Scientist: A proline on a target loop, ringed by hydrophobic binder side chains, marks this site. The target is a CheY-like chemotaxis protein from Sphingomonas, and the design is a 71-residue minibinder.

The target sequence is: MNDLRTIILVEDDPDIAILAQLALTEIGGFEVTHYGSGPALLEDSAAIVPDLYLLDYRLPDMTGEELLARLREDPQSAAVPAIFMTASLMPDRIKALKVAGAMDVIAKPFDPLTLADELRARFRNAQS

The starting binder is: PPSPRLRELARAFYRYARRAWLEEPGDPSEEYKEEFAEFILRVAEKFEEYDPELEAEAEELKELGEEILSR

Modelled complex:
């Protein structure tokens, strides 16, 4: 059973990005690498393979769903679980994201004091 | 005393919440305003419970929640 340690965050809004990075590092103790766009991640030949992708659903230049599909094309990242951050928690949206391969979704706005525990719980449930 | 990073987290949440509110398009419904304000107030209380020396940061969040409800 693997513990969640490393997270790649893809989020274009700098205020949301710093909030999530601080929440995940200060409260969660995670190692977080941040990209401001899907293309920035996909074009980084030095990108690590994280334990989890945390992806904003709406990104510039592509959707989070499109980004996940591109990550699934690379064998090294294809098995890495992904969670979307989305402003919409409509059941049809959540179901569509899970059909597209997301492990789960997190609502925005998120609680910065519980975000790390929410990710850890979802990660552990997927492994058991 | 709280770590500098914990104060930074509380202040980052304030900036996020305030900007999200100011950028809300149109005339948000009363239900949306109540839900957003309640969320902010809950987080403010959690910051204060997490470290009582974050009282000033928590108070700023509570004031934001009240501004949302009054508008």

How do they meet?

Colleague: Every structure and binding outcome here is computed, and none is measured. Binder helix 1 lies along the target's Ile16, Leu19, Leu22, Ala23 and Ile27, with acidic residues at either end of that strip. Helix 2 covers the target loop from Pro109 to Leu113, including your proline, Pro112. Each trial makes swaps in the parent, the best binder so far.

Scientist: Does the binder gain or lose affinity with Arg5 to Asn and Phe13 to Thr, both in helix 1?

Colleague: It loses a great deal of predicted affinity. Asn5 touches the target's Leu22 and Glu26 but lacks arginine's salt bridge to Glu26. Thr13 keeps target Pro112 and no longer reaches Leu19. Removing the ring may leave a hydrophobic gap, though the two effects can't be separated.

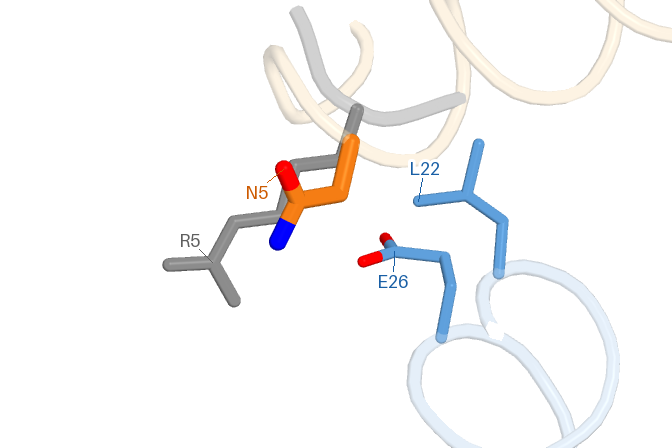
Arg5 to Asn near target Leu22 and Glu26, with the old side chain gray, the new one orange and target residues blue. The close-ups each come from a single predicted structure, whose polar contacts are dashed; the description keeps to bonds found in a majority of the models.

Scientist: Does it bind better with Leu9 to Phe, in the same helix?

Colleague: No, it is predicted to bind far worse. Leu9 nestles among the target's Leu22, Ala23, Ile27 and Pro112. With phenylalanine the binder can't be placed reliably, so it is only an inference that the ring is too bulky for this pocket.

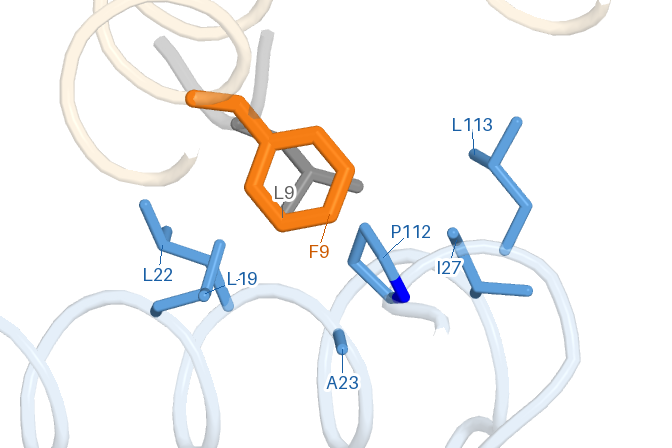
Leu9 to Phe among target Leu22, Ala23, Ile27 and Pro112.

Scientist: How does Arg5 to His, with Phe39 to Arg in helix 2, rank against the parent?

Colleague: Far below it in predicted binding. The parent's Arg5 pairs with target Glu26, and its Phe39 rests on target Pro109, Phe110 and Asp111. The variant's placement is uncertain. A charged chain may be a poor substitute for a ring on that largely nonpolar patch, but either swap could contribute.

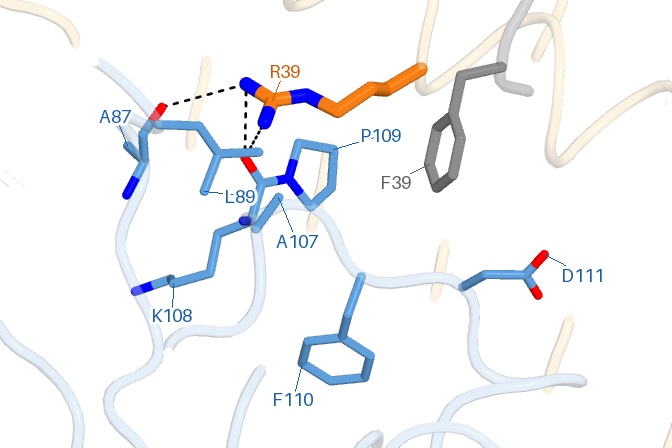
Phe39 to Arg beside target Pro109, Phe110 and Asp111.

Scientist: If helix 1 takes Leu6 to Tyr, Leu9 to Phe and Arg19 to Thr, does the binder hold on any differently?

Colleague: Yes, its modelled hold is much weaker. In the parent, Leu6 only grazes target Ile27, while Arg19 forms salt bridges with target Asp13 and Asp15. No dependable arrangement emerges for the variant. Phe9 is damaging alone, so this says little about the other two swaps.

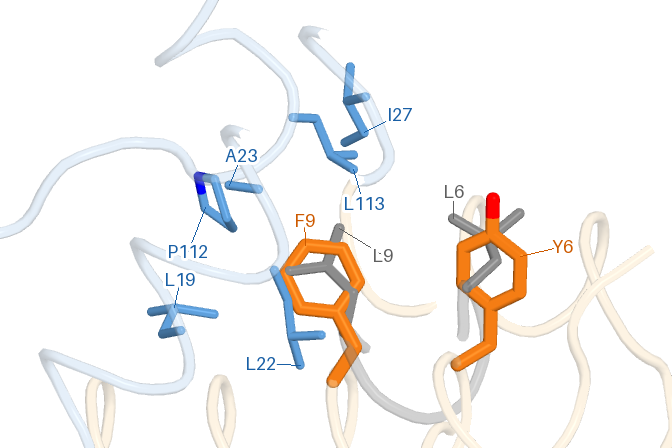
Leu9 to Phe and Leu6 to Tyr near target Leu22, Ile27 and Pro112.

Scientist: Is affinity gained or lost with Lys46 to Glu, in helix 2?

Colleague: Gained, according to the prediction, and this becomes the parent. Lys46 makes a salt bridge with target Asp111, whereas Glu46 puts a negative charge near that same acid. Like charges ordinarily repel, so the contacts don't explain the gain.

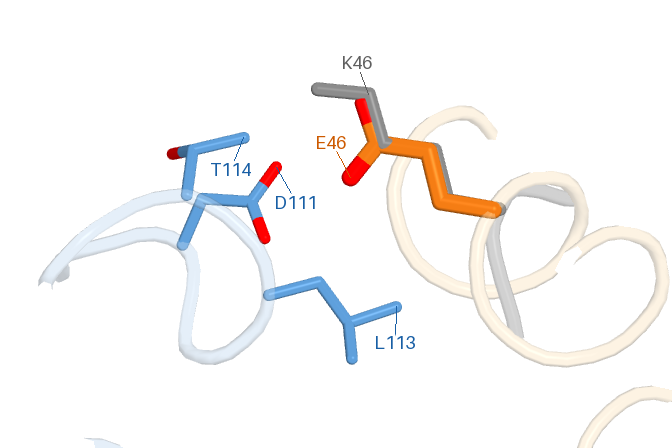
Lys46 to Glu beside target Asp111, Leu113 and Thr114.

Scientist: Is binding better with Leu9 to Phe, Phe13 to Thr and Tyr16 to Asn?

Colleague: No, computed binding is far worse. These swaps alter much of helix 1's hydrophobic face, including Tyr16, which lies against target Ile16, Leu19 and Pro109. The new contacts can't be trusted, and Phe9 could again be enough to account for the loss.

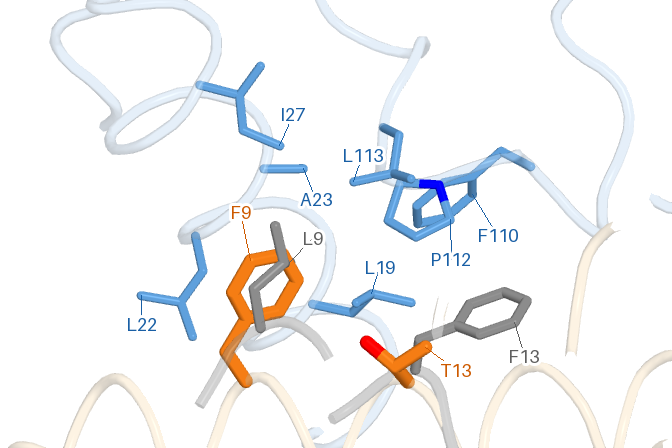
Leu9 to Phe and Phe13 to Thr near target Leu19, Ala23 and Pro112.

Scientist: Where does a variant with Arg5 to Lys, Glu8 to Asp and Arg19 to Pro rank?

Colleague: Below the parent, as predicted binding goes. Lys5 touches target Glu26 without the salt bridge, and the shorter Asp8 only brushes target Leu22, where Glu8 packs. Pro19 gives up the bridges to target Asp13 and Asp15, and proline may also distort helix 1. Each swap's share is unclear.

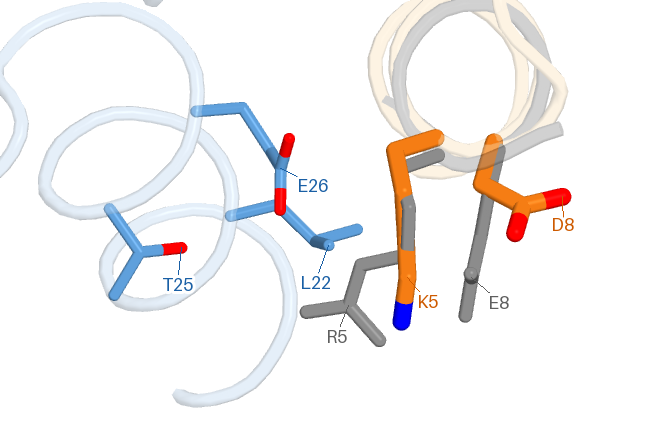
Arg5 to Lys and Glu8 to Asp beside target Leu22, Thr25 and Glu26.

Scientist: Does the hold change with Phe13 to Val, Tyr16 to Trp and Arg19 to Lys?

Colleague: Yes, it is expected to weaken sharply. Val13 still meets target Leu19 and Pro112, but Trp16 loses target Ile16, and Lys19 bridges only to Asp15. The binder's Ala12 also leaves target Leu19, and its Val43 leaves Asp111. Shrinking one side chain while enlarging its neighbour may shift how the helices sit.

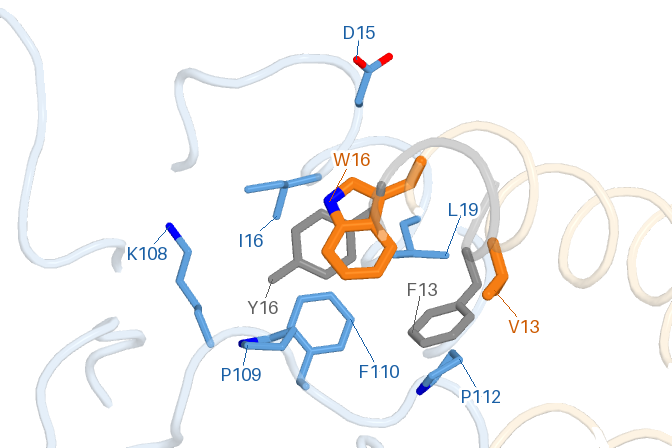
Tyr16 to Trp and Phe13 to Val near target Ile16, Leu19, Pro109 and Pro112.

Scientist: Does Arg19 to Lys alone gain or lose affinity?

Colleague: Neither; predicted affinity is conserved, and the parent keeps Arg19. Here lysine bridges to both target Asp13 and Asp15, as arginine does, suggesting that either positive side chain suits this acidic pair.

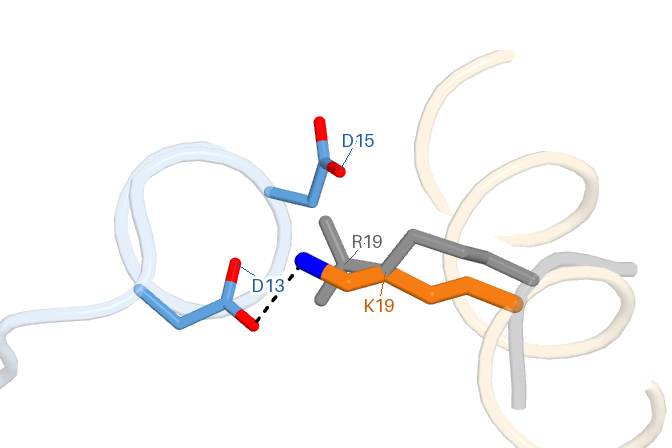
Arg19 to Lys beside target Asp13 and Asp15.

Scientist: Does Val43 to Ser, in helix 2, improve binding?

Colleague: No, modelled binding is worse. Val43 sits against target Asp111 and Pro112, while serine makes no lasting contact. It is probably too small and polar to cover that part of the loop.

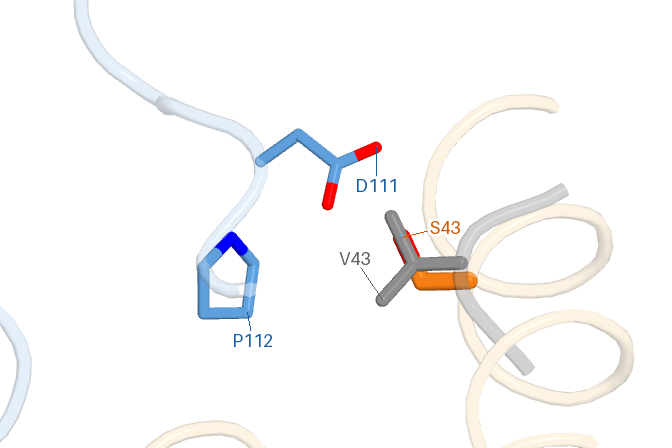
Val43 to Ser near target Asp111 and Pro112.

Scientist: How should I rank Ala20 to Glu, Val43 to Ile and Glu46 to Lys together?

Colleague: Below the parent in predicted affinity. Neither Ala20 nor Glu20 engages the target, and Ile43 keeps valine's contacts. Lys46 regains its bridge to target Asp111 and touches Leu113. The contacts offer no clear cause, but undoing the earlier favorable swap at 46 plausibly contributes.

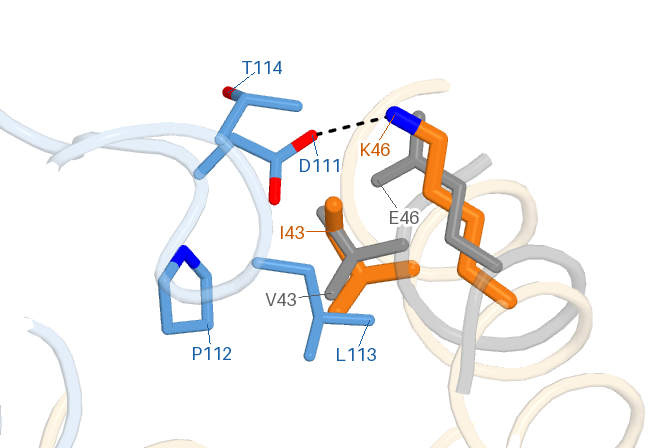
Val43 to Ile and Glu46 to Lys beside target Asp111, Pro112 and Leu113.

Scientist: With Leu9 to Trp, does the binder hold on differently?

Colleague: Yes, it loses much of its predicted hold. Leucine fits between the target's helix and Pro112, whereas the tryptophan variant has no reliable placement. Together with phenylalanine, that suggests a pocket too tight for aromatic rings.

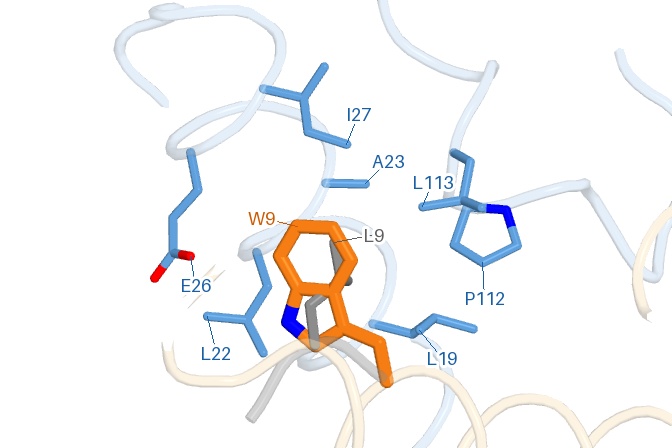
Leu9 to Trp among target Leu22, Ala23, Ile27 and Pro112.

Scientist: What happens to affinity with Ala20 to Arg in helix 1 and Glu53 to Gly in a binder loop?

Colleague: Computed affinity rises, and both swaps join the parent. Arg20 reaches target Pro109, which alanine doesn't, while position 53 has no steady contact before or after. The added packing is a plausible reason, but neither swap is tested alone.

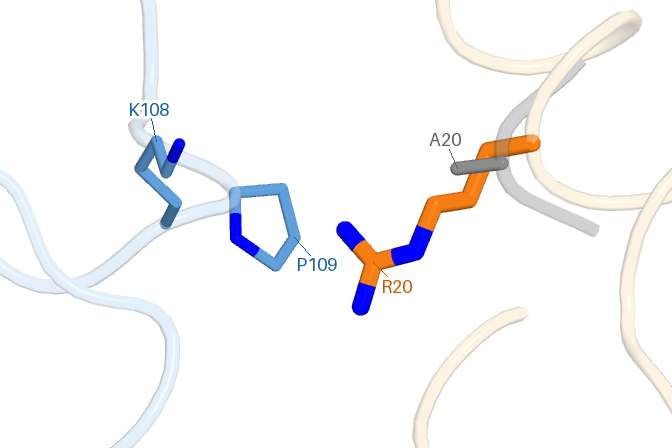
Ala20 to Arg near target Lys108 and Pro109.

Scientist: Does it bind better with Arg20 to Tyr and, in helix 2, Phe47 to Ile?

Colleague: No, the prediction is worse. Tyr20 drops the contact with target Pro109. Phe47 spans target Pro112 and Leu113, but Ile47 reaches only Leu113. Both prolines lose some cover, and either loss might matter.

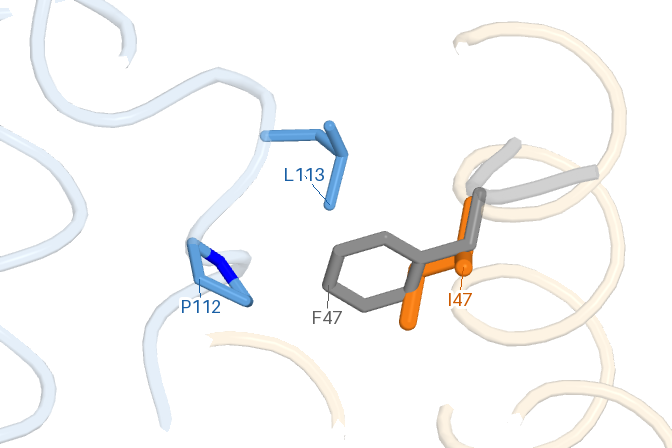
Phe47 to Ile beside target Pro112 and Leu113.

Scientist: Where do Leu9 to Ile and Phe39 to Tyr place the binder?

Colleague: Far below the parent in modelled binding. Ile9 misses target Ala23. Tyr39 gains a hydrogen bond to the backbone of target Phe110 but leaves Asp111. The binder's Tyr16 and Tyr50 also lose target Leu19 and Ile27, respectively. Either the different branching or the added hydroxyl may unsettle the fit.

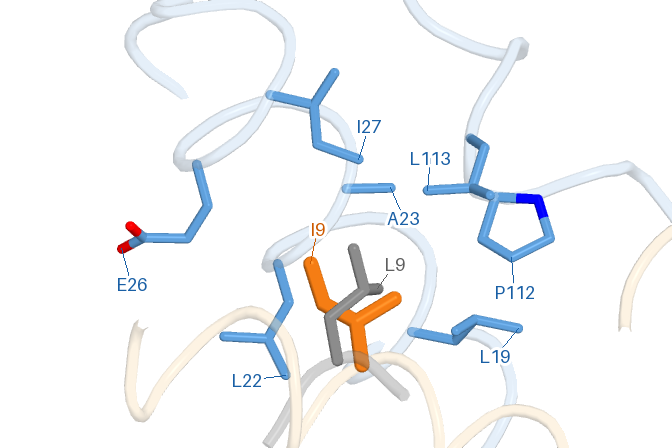
Leu9 to Ile among target Leu22, Ala23, Ile27 and Pro112.

Scientist: Does Arg5 to Lys by itself alter the hold?

Colleague: Not really; it is predicted to be about the same, and the parent stays. Arg5 has a hydrogen bond to target Thr25 and a salt bridge to Glu26, while Lys5 simply rests against Glu26. Those polar links appear to add little, perhaps because water competes for them.

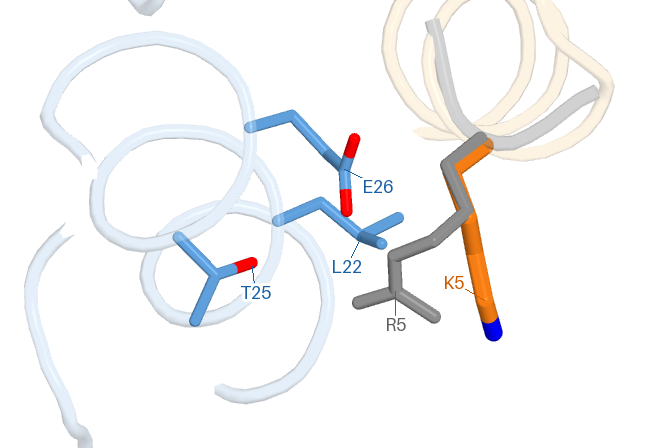
Arg5 to Lys near target Leu22, Thr25 and Glu26.

Scientist: Does combining Arg5 to Lys, Tyr16 to Val and Ala17 to Met gain or lose affinity?

Colleague: It gains predicted affinity, and all three carry forward. Val16 keeps target Ile16 and Leu19, adds Asp15 and gives up Pro109. Met17 takes over that proline, which Ala17 doesn't reach, and the binder's Arg15 gains a salt bridge with target Asp15. Since Lys5 alone is neutral, the likely cause is repacking by 16 and 17, though their roles aren't separated.

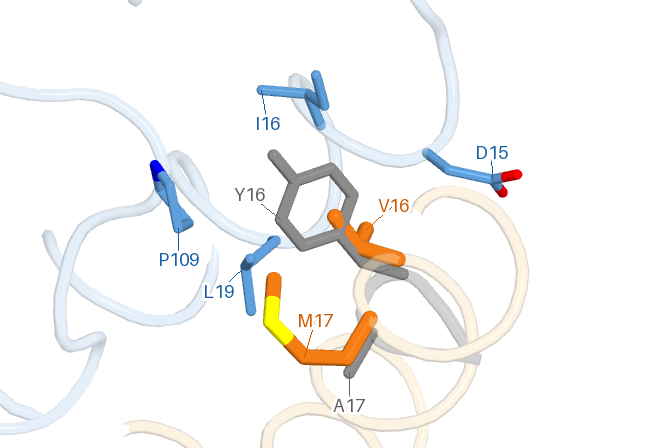
Tyr16 to Val and Ala17 to Met beside target Asp15, Ile16, Leu19 and Pro109.

Scientist: Is binding better with Lys5 to Leu, Arg20 to Val and Glu46 to Phe?

Colleague: No, it is computed to be far worse. Leu5 adds target Leu22, and Phe46 packs against target Leu113, but Val20 hardly reaches Pro109. Although other contacts appear, the binder's Phe39 comes off target Pro109 and Phe110, and its Val43 leaves Asp111. Poorer seating on the loop may outweigh the new hydrophobic contacts.

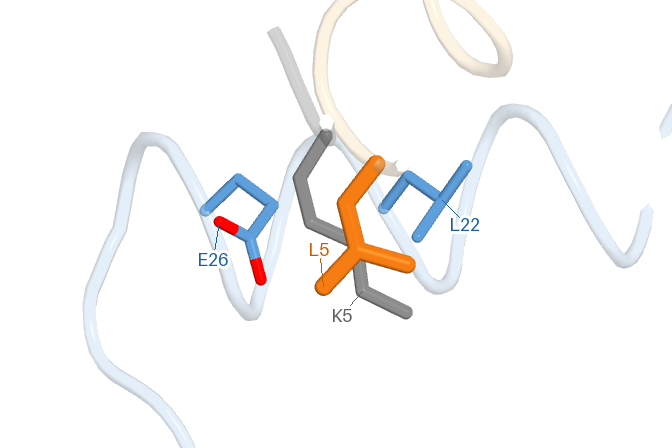
Lys5 to Leu near target Leu22 and Glu26.

Scientist: How do Arg42 to Lys and Glu49 to Ala, both in helix 2, rank?

Colleague: Level with the parent in predicted binding, so neither is kept. Lys42 makes a salt bridge to target Asp111 that Arg42 lacks, and position 49 has no steady contact either way. Again, pairing with Asp111 brings no evident benefit.

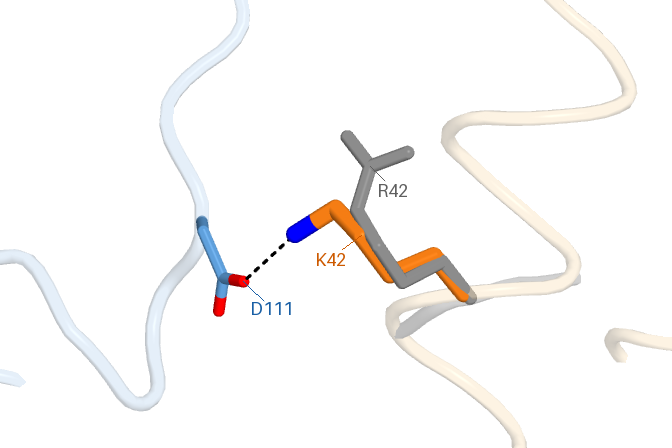
Arg42 to Lys beside target Asp111.

Scientist: Which design is best overall?

Colleague: The one carrying Arg5 to Lys, Tyr16 to Val, Ala17 to Met, Ala20 to Arg, Lys46 to Glu and Glu53 to Gly. It is predicted to bind far better than the start, with a confidently modelled interface.

Its sequence is: PPSPKLRELARAFYRVMRRRWLEEPGDPSEEYKEEFAEFILRVAEEFEEYDPGLEAEAEELKELGEEILSR

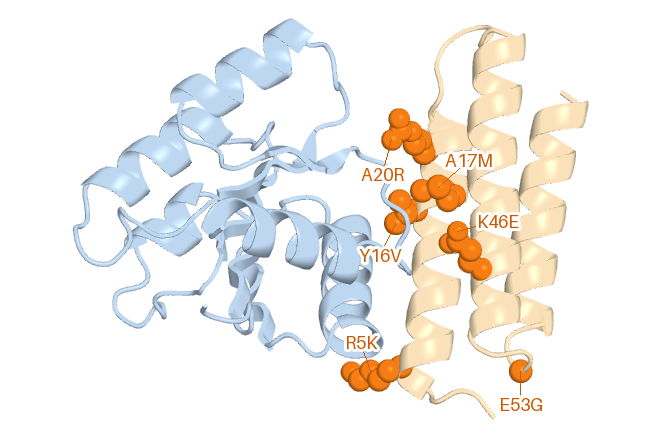
The final complex, with the target pale blue, the binder pale orange and side chains that differ from the start as orange spheres.

Scientist: So what does this target want from a binder?

Colleague: The predictions favor a closely fitted hydrophobic face. On the binder, that means Leu9 in the pocket by target Ala23, Phe13 across target Leu19 and Pro112, and Phe39, Val43 and Phe47 along the target loop. They also favor a compact Val16 with long side chains at 17 and 20 reaching target Pro109. Of these, only positions 9 and 43 are tested singly.

Around that face, the predictions accept arginine or lysine at binder position 19, facing target Asp13 and Asp15, and at 5, facing Glu26. At 46 they prefer glutamate to lysine, for no reason the contacts show. They argue against aromatic rings at 9, a small polar residue at 43, and combinations that strip packing from the target's two loop prolines, and they give no reason to chase salt bridges with its Asp111.